# Fitting an antibody to a lysine-rich helical surface

How does an antibody grip a surface where charged side chains stand among small hydrophobic patches? Burying a charge costs hydration, so a binder has to offer it a partner or leave it in water while packing alongside. That was the problem posed by a largely helical, lysine-rich site on a nuclease A inhibitor family protein from Chroococcales.

The target sequence: MILKVVKLDALGMNLTTSNPLVTKLSKASEGLVYISESDYPYEVIHWDNPNVPLTKDLIAQKANISEGTPCSEVAFDDFFNLDAPDPDWYGEEEKQEAAKQRNLMKIMKDHLTDLKVYRFGEVEIAIYIVGKAANGEIIGLKTTAIET

The starting antibody Fv: VH: EVKLHQSGAELVNPGASVKISCKAPGYSITDGEMEWVKQRPGHGLEWIGEIYPLFDFINYNEKFKDKATFTADTSSNTAYMQLSSLTSDDSAVYYCAKGYDIYWGQGTTVTVSS VL: DIELTQSPSSMYASLGERVTITCKASQDVYDRLNWFQQKPGKSPKTLIYHADNLEDGVPSRFSGSGSGQDYSLIISSLEFEDMGIYYCLQDFDLLLTFGGGTKLELK

Here is the predicted structure of the unmutated complex.
């Protein structure tokens, strides 16, 4: 059992996981969604790491994924489509959203290593985009895809 | 040539405040973060903190959290650092720096009179 | 905090000499290690970003190498204009940290 120190801000909110990178990712991902048949927001993942490599089994364990759930891995650059230019038809709103997506991806590449994207399940797919932070913790994003 | 343009030198009294500006010519300050750095005479470089103007994220070096305040005005493409409660230890050259490639401003000398 | 230890703290070298300045990080910084030159009375100038990428306009006699915790700045043939102080910086952690600097002087 790991004891956590509970800290409160001026409004009495819990500060026990006040990691600057977690805060930065949370703010950078606000309002963004992963687009599939149903759009889902991103949630920040913050887990300790027993100093072992990131693997699908480790992430499945941390995420409480049922044994036997199908899993596939996607390259981080492919998931975020890093090299695709903005389509010519993009208006101001689409350009701003694309810039936020690129900024989110840049933050993750700058401050995380061993970036992995794991997809768990079929039809309703849990997607985990995770890496290792400087302090050794597992940090990343979770979202959901619907694919029929 | 200078990639970031900072406001001019300041001579101020102890206990006063000063606000340093940093203007980016030709690119948006919303593209990534702006860094602030302190250099005292005969000392090395010391990171004060960063601001991400696009989503109003600020991260201060714990050493400076009660000394420095960052703001940005995206309409004028200018970042600001205010230093408060000035003492002689605050006499230094202050730099803004931008991005991965770290473009540096020309520096702003702050001298706190005795 | 990730500490950066530069070696040497100062050195003398002759024109045309190959110069190597090192920066050791207290942990792996995954190539997020940058090098700057500061001439007297001037602002720092970026030389190398992310371990080995030469900044535009920097002479090709400058190069960077290394990985993990151990990084080097190399001047293949020292020139008079290369005098100054050299700093490393890591930007892997959100808390950016600088090395202590290396003062380079001509013999």
């Amino acid at each position: 059992m790991i004891l956590k120190v509970v800290k409160l801000d001026a409004l009495g909110m819990n500060l026990t996981t006040s990691n600057p990178l977690v805060t930065k990712l949370s703010k950078a991902s606000e309002g963004l969604v992963y687009i599939s048949e149903s759009d889902y927001p991103y949630e920040v993942i913050h887990w300790d790491n027993p100093n072992v490599p990131l693997t699908k089994d480790l992430i499945a364990q941390k995420a409480n994924i049922s044994e036997g759930t199908p899993c596939s891995e996607v390259a981080f650059d492919d998931f975020f489509n890093l090299d695709a230019p903005d389509p010519d038809w993009y208006g101001e709103e689409e350009k701003q959203e694309a810039a936020k997506q690129r900024n989110l991806m840049k933050i993750m590449k700058d401050h995380l290593t061993d970036l992995k994207v794991y997809r768990f399940g079929e039809v309703e797919i849990a997607i985990y985009i995770v890496g290792k932070a400087a302090n050794g913790e597992i940090i990343g994003l979770k979202t959901t895809a619907i694919e029929t | 040539e200078v990639k970031l343009h900072q406001s001019g030198a300041e001579l101020v009294n102890p206990g006063a405040s000063v606000k340093i500006s940093c203007k980016a010519p030709g690119y948006s300050i919303t593209d990534g973060e702006m860094e602030w750095v302190k250099q005292r005479p005969g000392h090395g470089l010391e990171w004060i903190g960063e601001i991400y103007p696009l989503f109003d994220f600020i991260n201060y070096n714990e050493k400076f959290k009660d000394k420095a305040t960052f703001t940005a005005d995206t309409s004028s493409n200018t970042a600001y650092m205010q230093l408060s409660s000035l003492t002689s230890d605050d006499s230094a050259v202050y730099y803004c720096a931008k991005g991965y490639d770290i473009y540096w401003g020309q520096g702003t000398t702050v001298t706190v009179s005795s | 905090d990730i500490e950066l230890t530069q070696s040497p703290s100062s050195m003398y070298a002759s024109l045309g000499e190959r110069v190597t300045i090192t920066c050791k990080a207290s942990q792996d910084v995954y190539d997020r290690l940058n090098w700057f030159q500061q001439k007297p009375g001037k602002s720092p100038k970026t030389l190398i970003y992310h371990a080995d990428n030469l900044e535009d306009g920097v002479p090709s006699r400058f190069s960077g190498s290394g990985s993990g915790q151990d990084y080097s700045l190399i001047i293949s043939s020292l020139e008079f204009e290369d005098m100054g102080i050299y700093y490393c910086l890591q930007d892997f952690d959100l808390l950016l940290t600088f090395g202590g600097g290396t003062k380079l002087e001509l013999k």

All structures and binding outcomes here came from computation, not measurement. I'll mark the antibody's heavy and light chains with H: and L:, leaving target residues unprefixed. Numbering runs sequentially along each chain. Each step began from the baseline, the best design up to that point.

## 1. H:Phe55→Tyr

We begin in CDR-H2, where H:Phe55 lay against Lys27, Ala28 and Asn103. Adding a hydroxyl was predicted to destabilize the complex severely, and phenylalanine stayed. The variant could not be placed reliably, so I can only suggest that this patch had no room or partner for a polar tip.

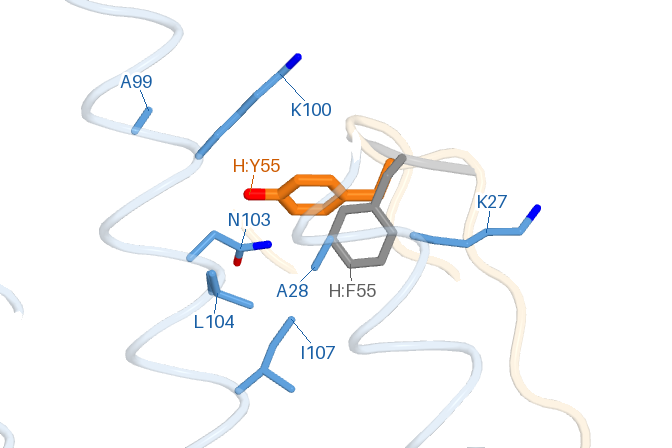
H:Phe55→Tyr overlaid on the baseline pose, with the old side chain gray, the new one orange, and target residues including Lys27, Ala28 and Asn103 blue. Each close-up shows one of several predicted models, with close polar atoms joined by dashes; the description keeps to bonds found in a majority of the models.

## 2. L:Phe92→Leu

In CDR-L3, L:Phe92 touched His111, Leu112, Thr113, Ala133 and Ala134, and its backbone hydrogen-bonded to His111. Leucine was superior by the score and entered the baseline.

It kept that bond but packed only against His111 and Ala134. Nearby, the L:Asp91 backbone gained a hydrogen bond to His111, and L:Leu94 reached Lys24. Perhaps the smaller side chain let this version of the loop settle more closely.

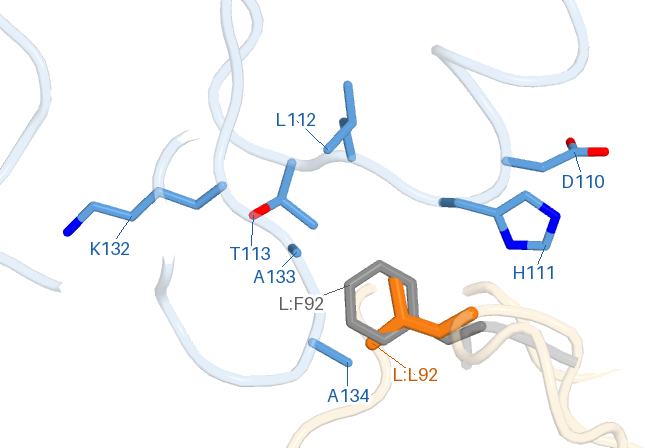
L:Phe92→Leu beside His111, Leu112, Thr113 and Ala134.

## 3. H:Tyr100→Phe, L:Asp91→Gly, L:Asp93→Arg and L:Leu94→Arg

Before these mutations, H:Tyr100 in CDR-H3 grazed Lys106. L:Asp91 bonded to His111 while sitting near the similarly charged Asp110, L:Asp93 brushed His111 and Ala134, and L:Leu94 nestled against Pro20, Leu21, Lys24 and His111.

The predicted effect was strongly negative, and the set was dropped. No dependable pose emerged. Arginines may have been repelled by the lysines, or glycine may have loosened the loop, but we cannot separate the causes.

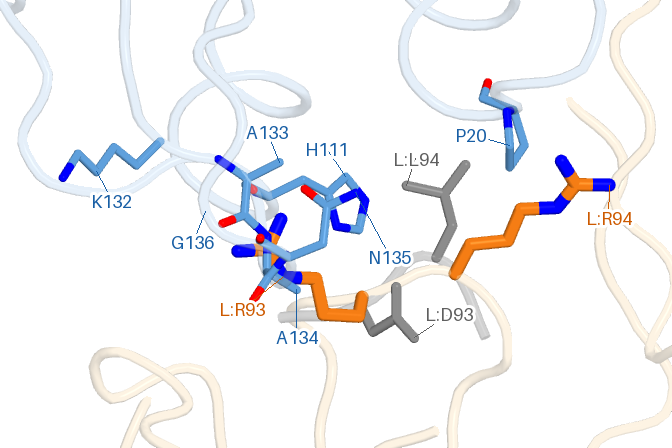
L:Leu94→Arg and L:Asp93→Arg overlaid on the baseline pose near Pro20, His111 and Ala134.

## 4. L:Asn53→Lys

L:Asn53, in CDR-L2, had no consistent contact with the target. Lysine there was predicted to be damaging and was not kept. It made no lasting contact either, so the interface offered no direct explanation.

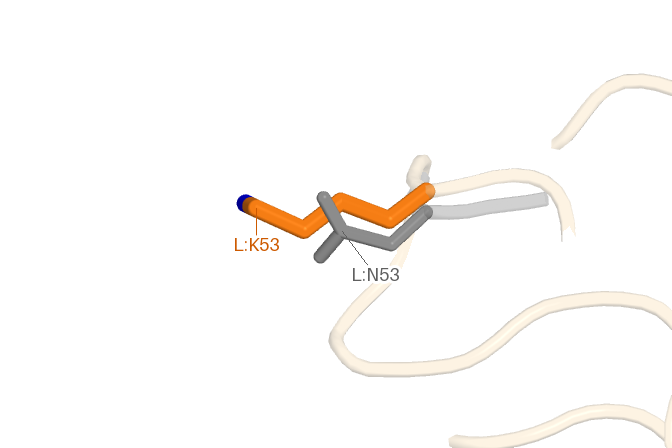
L:Asn53→Lys, with the earlier binder overlaid on the new pose and no target residue close enough to draw.

## 5. L:Tyr30→His

In CDR-L1, L:Tyr30 rested on Thr113. Histidine was predicted to be tolerated, without a gain, so tyrosine remained. The smaller ring also met Thr113, suggesting that either could supply this contact.

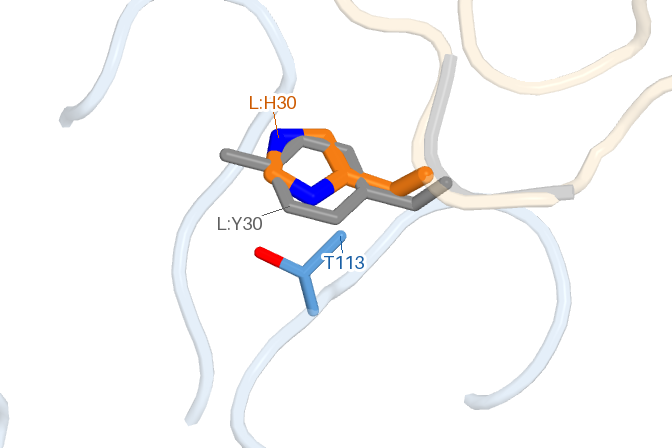
L:Tyr30→His next to Thr113.

## 6. H:Phe57→Leu

Back in CDR-H2, H:Phe57 lay along Lys24 and Lys27. Leucine was far inferior by the score and was discarded. It still touched both lysines, but L:Arg32 lost its hydrogen bond to the Asp110 backbone. A broad ring may cover lysine's hydrocarbon stem better than a branched chain does, though the contacts hardly explained so large a penalty.

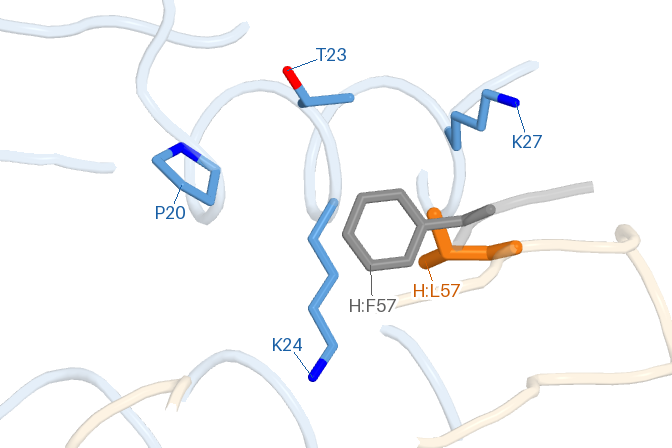
H:Phe57→Leu with Pro20, Thr23, Lys24 and Lys27.

## 7. L:Leu92→Tyr

This step put a phenol where L:Leu92 met His111 and Ala134. It was predicted to destabilize the complex, so leucine stayed.

Tyrosine kept the backbone bond to His111, packed against Thr113 and Ala134, and hydrogen-bonded to the Ala134 backbone. However, the bonds from L:Arg32 to Asp110 and from L:Asp91 to His111 disappeared. The local gain probably came at its neighbours' expense.

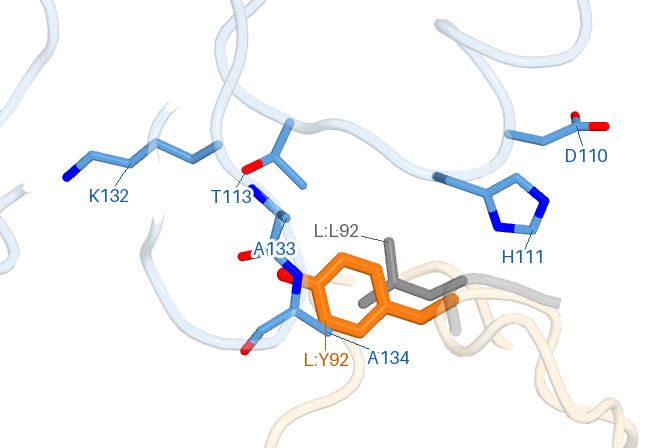
L:Leu92→Tyr among Asp110, His111, Thr113 and Ala134.

## 8. L:Leu94→Tyr

L:Leu94 occupied the patch formed by Pro20, Leu21, Lys24 and His111. Tyrosine was predicted to be highly damaging, and the baseline held. There was no trustworthy pose to inspect, but a longer, polar-tipped side chain plausibly fitted this partly hydrophobic spot poorly.

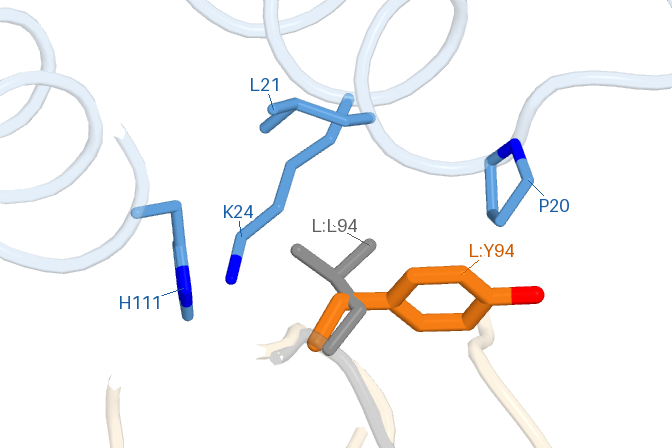
L:Leu94→Tyr overlaid on the baseline pose beside Pro20, Leu21, Lys24 and His111.

## 9. H:Tyr52→Phe, L:Asp91→His, L:Asp93→Ser and L:Leu94→Phe

H:Tyr52, in CDR-H2, hydrogen-bonded to Lys24 and packed against it and Ile107. In CDR-L3, L:Asp91 still faced Asp110, L:Asp93 skimmed His111 and Ala134, and L:Leu94 sat in its patch around Pro20. Together, the mutations were predicted to stabilize the complex, and all were carried forward.

H:Phe52 now met Asn103. L:His91 packed against Asp110 and bonded to its backbone, while retaining the bond to His111. L:Ser93 remained peripheral, and L:Phe94 kept the patch except for Leu21. Elsewhere, H:Glu33 gained a salt bridge with Lys24 and the H:Asp56 backbone bonded to Lys27, while L:Arg32 lost its bond to Asp110.

Relieving the repulsion at Asp110 was an attractive explanation, but this step isolated no single mutation.

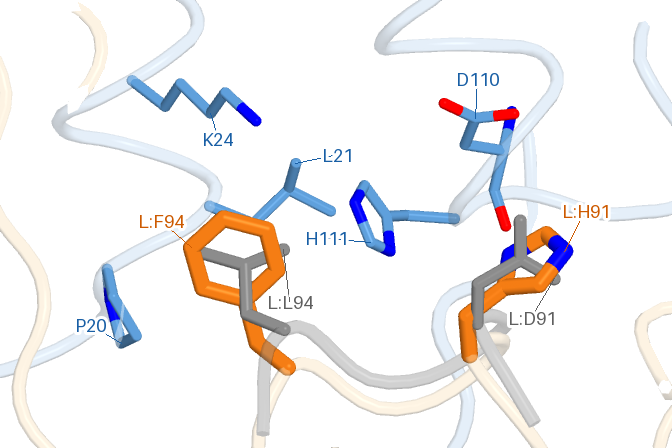
L:Leu94→Phe and L:Asp91→His with Pro20, Leu21, Lys24, Asp110 and His111.

## 10. H:Phe52→Ile

Next, isoleucine replaced the ring that leaned on Asn103. The predicted effect was negative, so phenylalanine was retained. H:Ile52 touched Lys24 instead, and L:Phe94 picked up Leu21. Branching close to the backbone may have suited this space poorly.

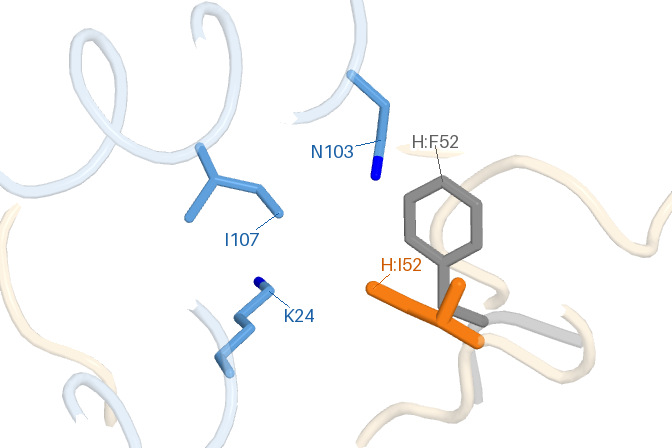
H:Phe52→Ile near Lys24, Asn103 and Ile107.

## 11. L:Phe94→Leu

L:Phe94 contacted Pro20, Lys24 and His111. Restoring leucine was predicted to be advantageous, giving a new baseline.

Leucine kept those partners and recovered Leu21, while H:Phe52 and H:Phe55 both gained Ile107. A compact side chain here apparently helped both chains seat themselves. Notice the implication for step 9: a favorable combination had probably carried an unfavorable mutation.

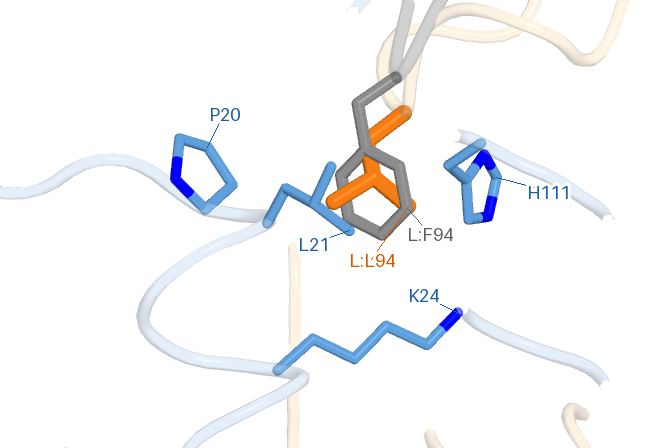
L:Phe94→Leu against Pro20, Leu21, Lys24 and His111.

## 12. H:Phe52→Tyr

H:Phe52 now touched Asn103 and Ile107. Returning its hydroxyl had an essentially neutral predicted effect, leaving the baseline unchanged. Tyrosine packed against and hydrogen-bonded to Asn103 but gave up Ile107, possibly an even trade.

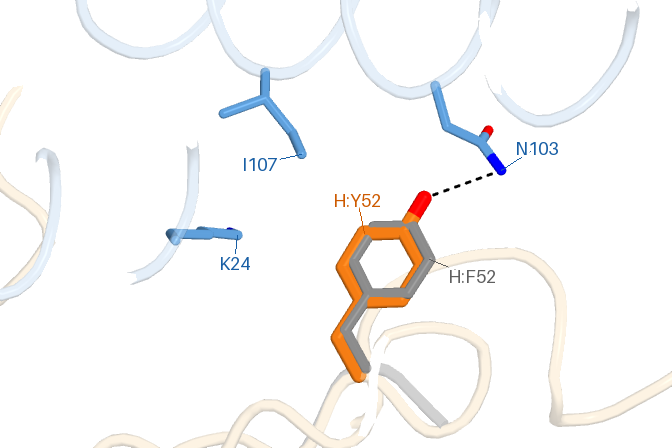
H:Phe52→Tyr alongside Lys24, Asn103 and Ile107.

## 13. H:Phe52→Met

The same ring, against Asn103 and Ile107, was exchanged for a flexible thioether. The designs were about level by the score, and phenylalanine stayed. Methionine contacted Lys24 and Ile107, H:Tyr100 gained a hydrogen bond to Lys24, and H:Phe55 lost Ile107. An unbranched chain could seemingly adapt where isoleucine had not.

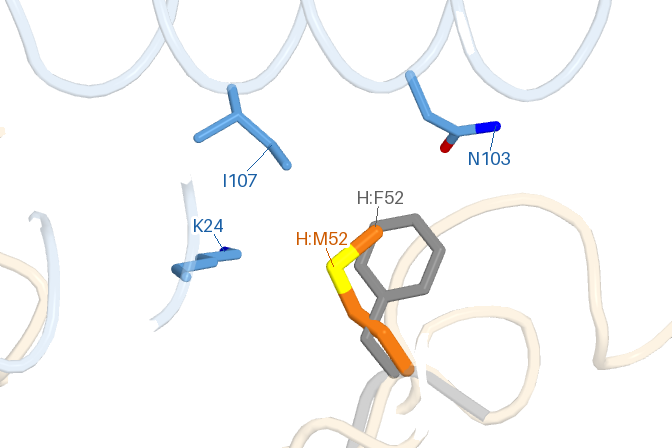
H:Phe52→Met with Lys24, Asn103 and Ile107.

## 14. H:Phe57→Met

In this baseline, H:Phe57 covered Thr23 and Lys24. Methionine was predicted to destabilize the complex and was set aside. It touched Lys24 and Lys27, while H:Asp31 gained a hydrogen bond to Asn103 and H:Leu54 reached Ala99 and Asn103. Taken with the leucine result, this suggested that the flat ring mattered beyond simple hydrophobicity.

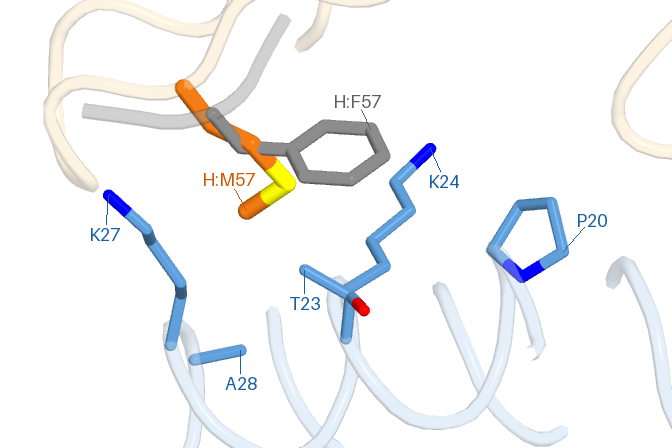
H:Phe57→Met beside Thr23, Lys24 and Lys27.

## 15. H:Leu54→Lys

Here a positive charge replaced the CDR-H2 leucine that touched Lys100. It was predicted to be tolerated but brought no benefit, so leucine remained. Lysine only grazed Ala99 and Asn103, and both H:Phe52 and H:Phe55 lost Ile107. The charge may have stayed in water at little cost.

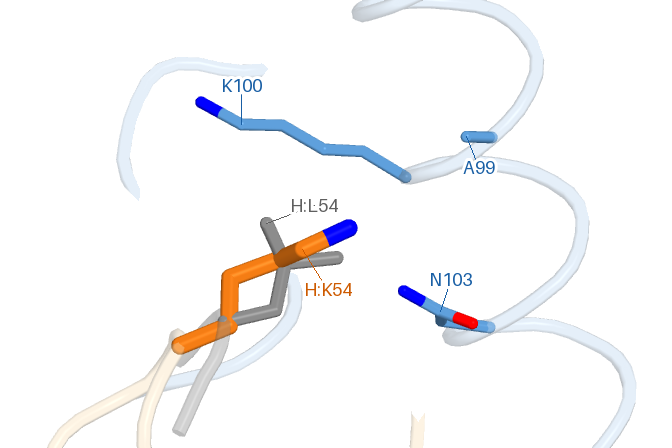
H:Leu54→Lys near Ala99, Lys100 and Asn103.

## 16. L:Leu92→Phe

L:Leu92, still against His111 and Ala134, reverted to phenylalanine. Predicted stability was about the same, and leucine was kept. The ring retained the backbone bond to His111 and regained Leu112, Thr113 and Ala133. Leucine's advantage in step 2 may therefore have depended on surrounding residues that had since changed.

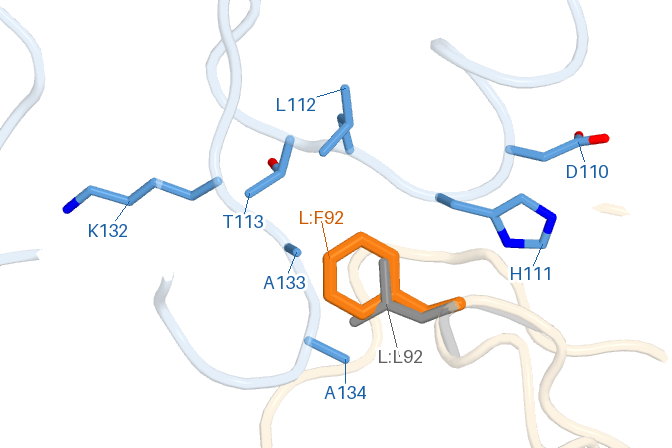
L:Leu92→Phe among His111, Leu112, Thr113, Ala133 and Ala134.

## What the predictions favored

The best design came from step 11 and was far superior to the start by the score. It carried H:Tyr52→Phe, L:Asp91→His, L:Phe92→Leu and L:Asp93→Ser.

Its sequence: VH: EVKLHQSGAELVNPGASVKISCKAPGYSITDGEMEWVKQRPGHGLEWIGEIFPLFDFINYNEKFKDKATFTADTSSNTAYMQLSSLTSDDSAVYYCAKGYDIYWGQGTTVTVSS VL: DIELTQSPSSMYASLGERVTITCKASQDVYDRLNWFQQKPGKSPKTLIYHADNLEDGVPSRFSGSGSGQDYSLIISSLEFEDMGIYYCLQHLSLLLTFGGGTKLELK

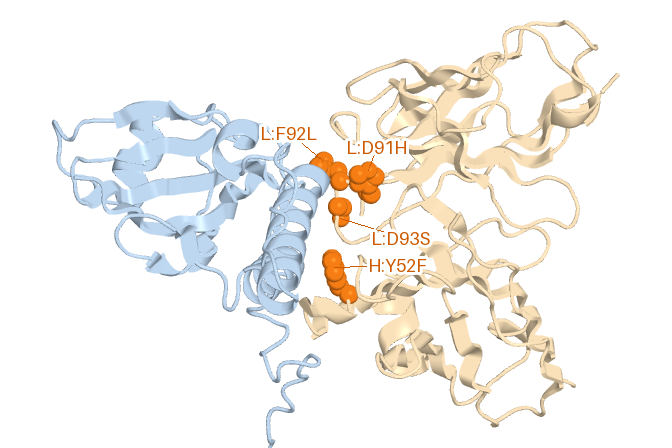
The final complex, with the target pale blue, the binder pale orange, and side chains that differ from the start as orange spheres.

So what did this surface want? In the confidently modelled interface, H:Glu33 and H:Glu50 paired with Lys24, and H:Glu33 also with Lys106. L:Arg32 bonded to the backbone at Lys109 and Leu112, while H:Tyr100 and the backbones of L:His91 and L:Leu92 held His111. These polar contacts were not tested individually.

For packing, the predictions favored phenylalanine at H:55 and H:57, along the helix bearing Lys24 and Lys27, and a compact leucine at L:94. H:52 accepted phenylalanine, tyrosine or methionine, L:30 tyrosine or histidine, and L:92 ultimately leucine or phenylalanine. Replacing the acids at L:91 and L:93 with histidine and serine was favored as part of a combination.

The predictions argued against tyrosine at H:55, L:92 or L:94, phenylalanine at L:94, isoleucine at H:52, lysine at L:53, and giving up the ring at H:57. Overall, they favored acids facing the lysines and closely fitted nonpolar side chains beside them.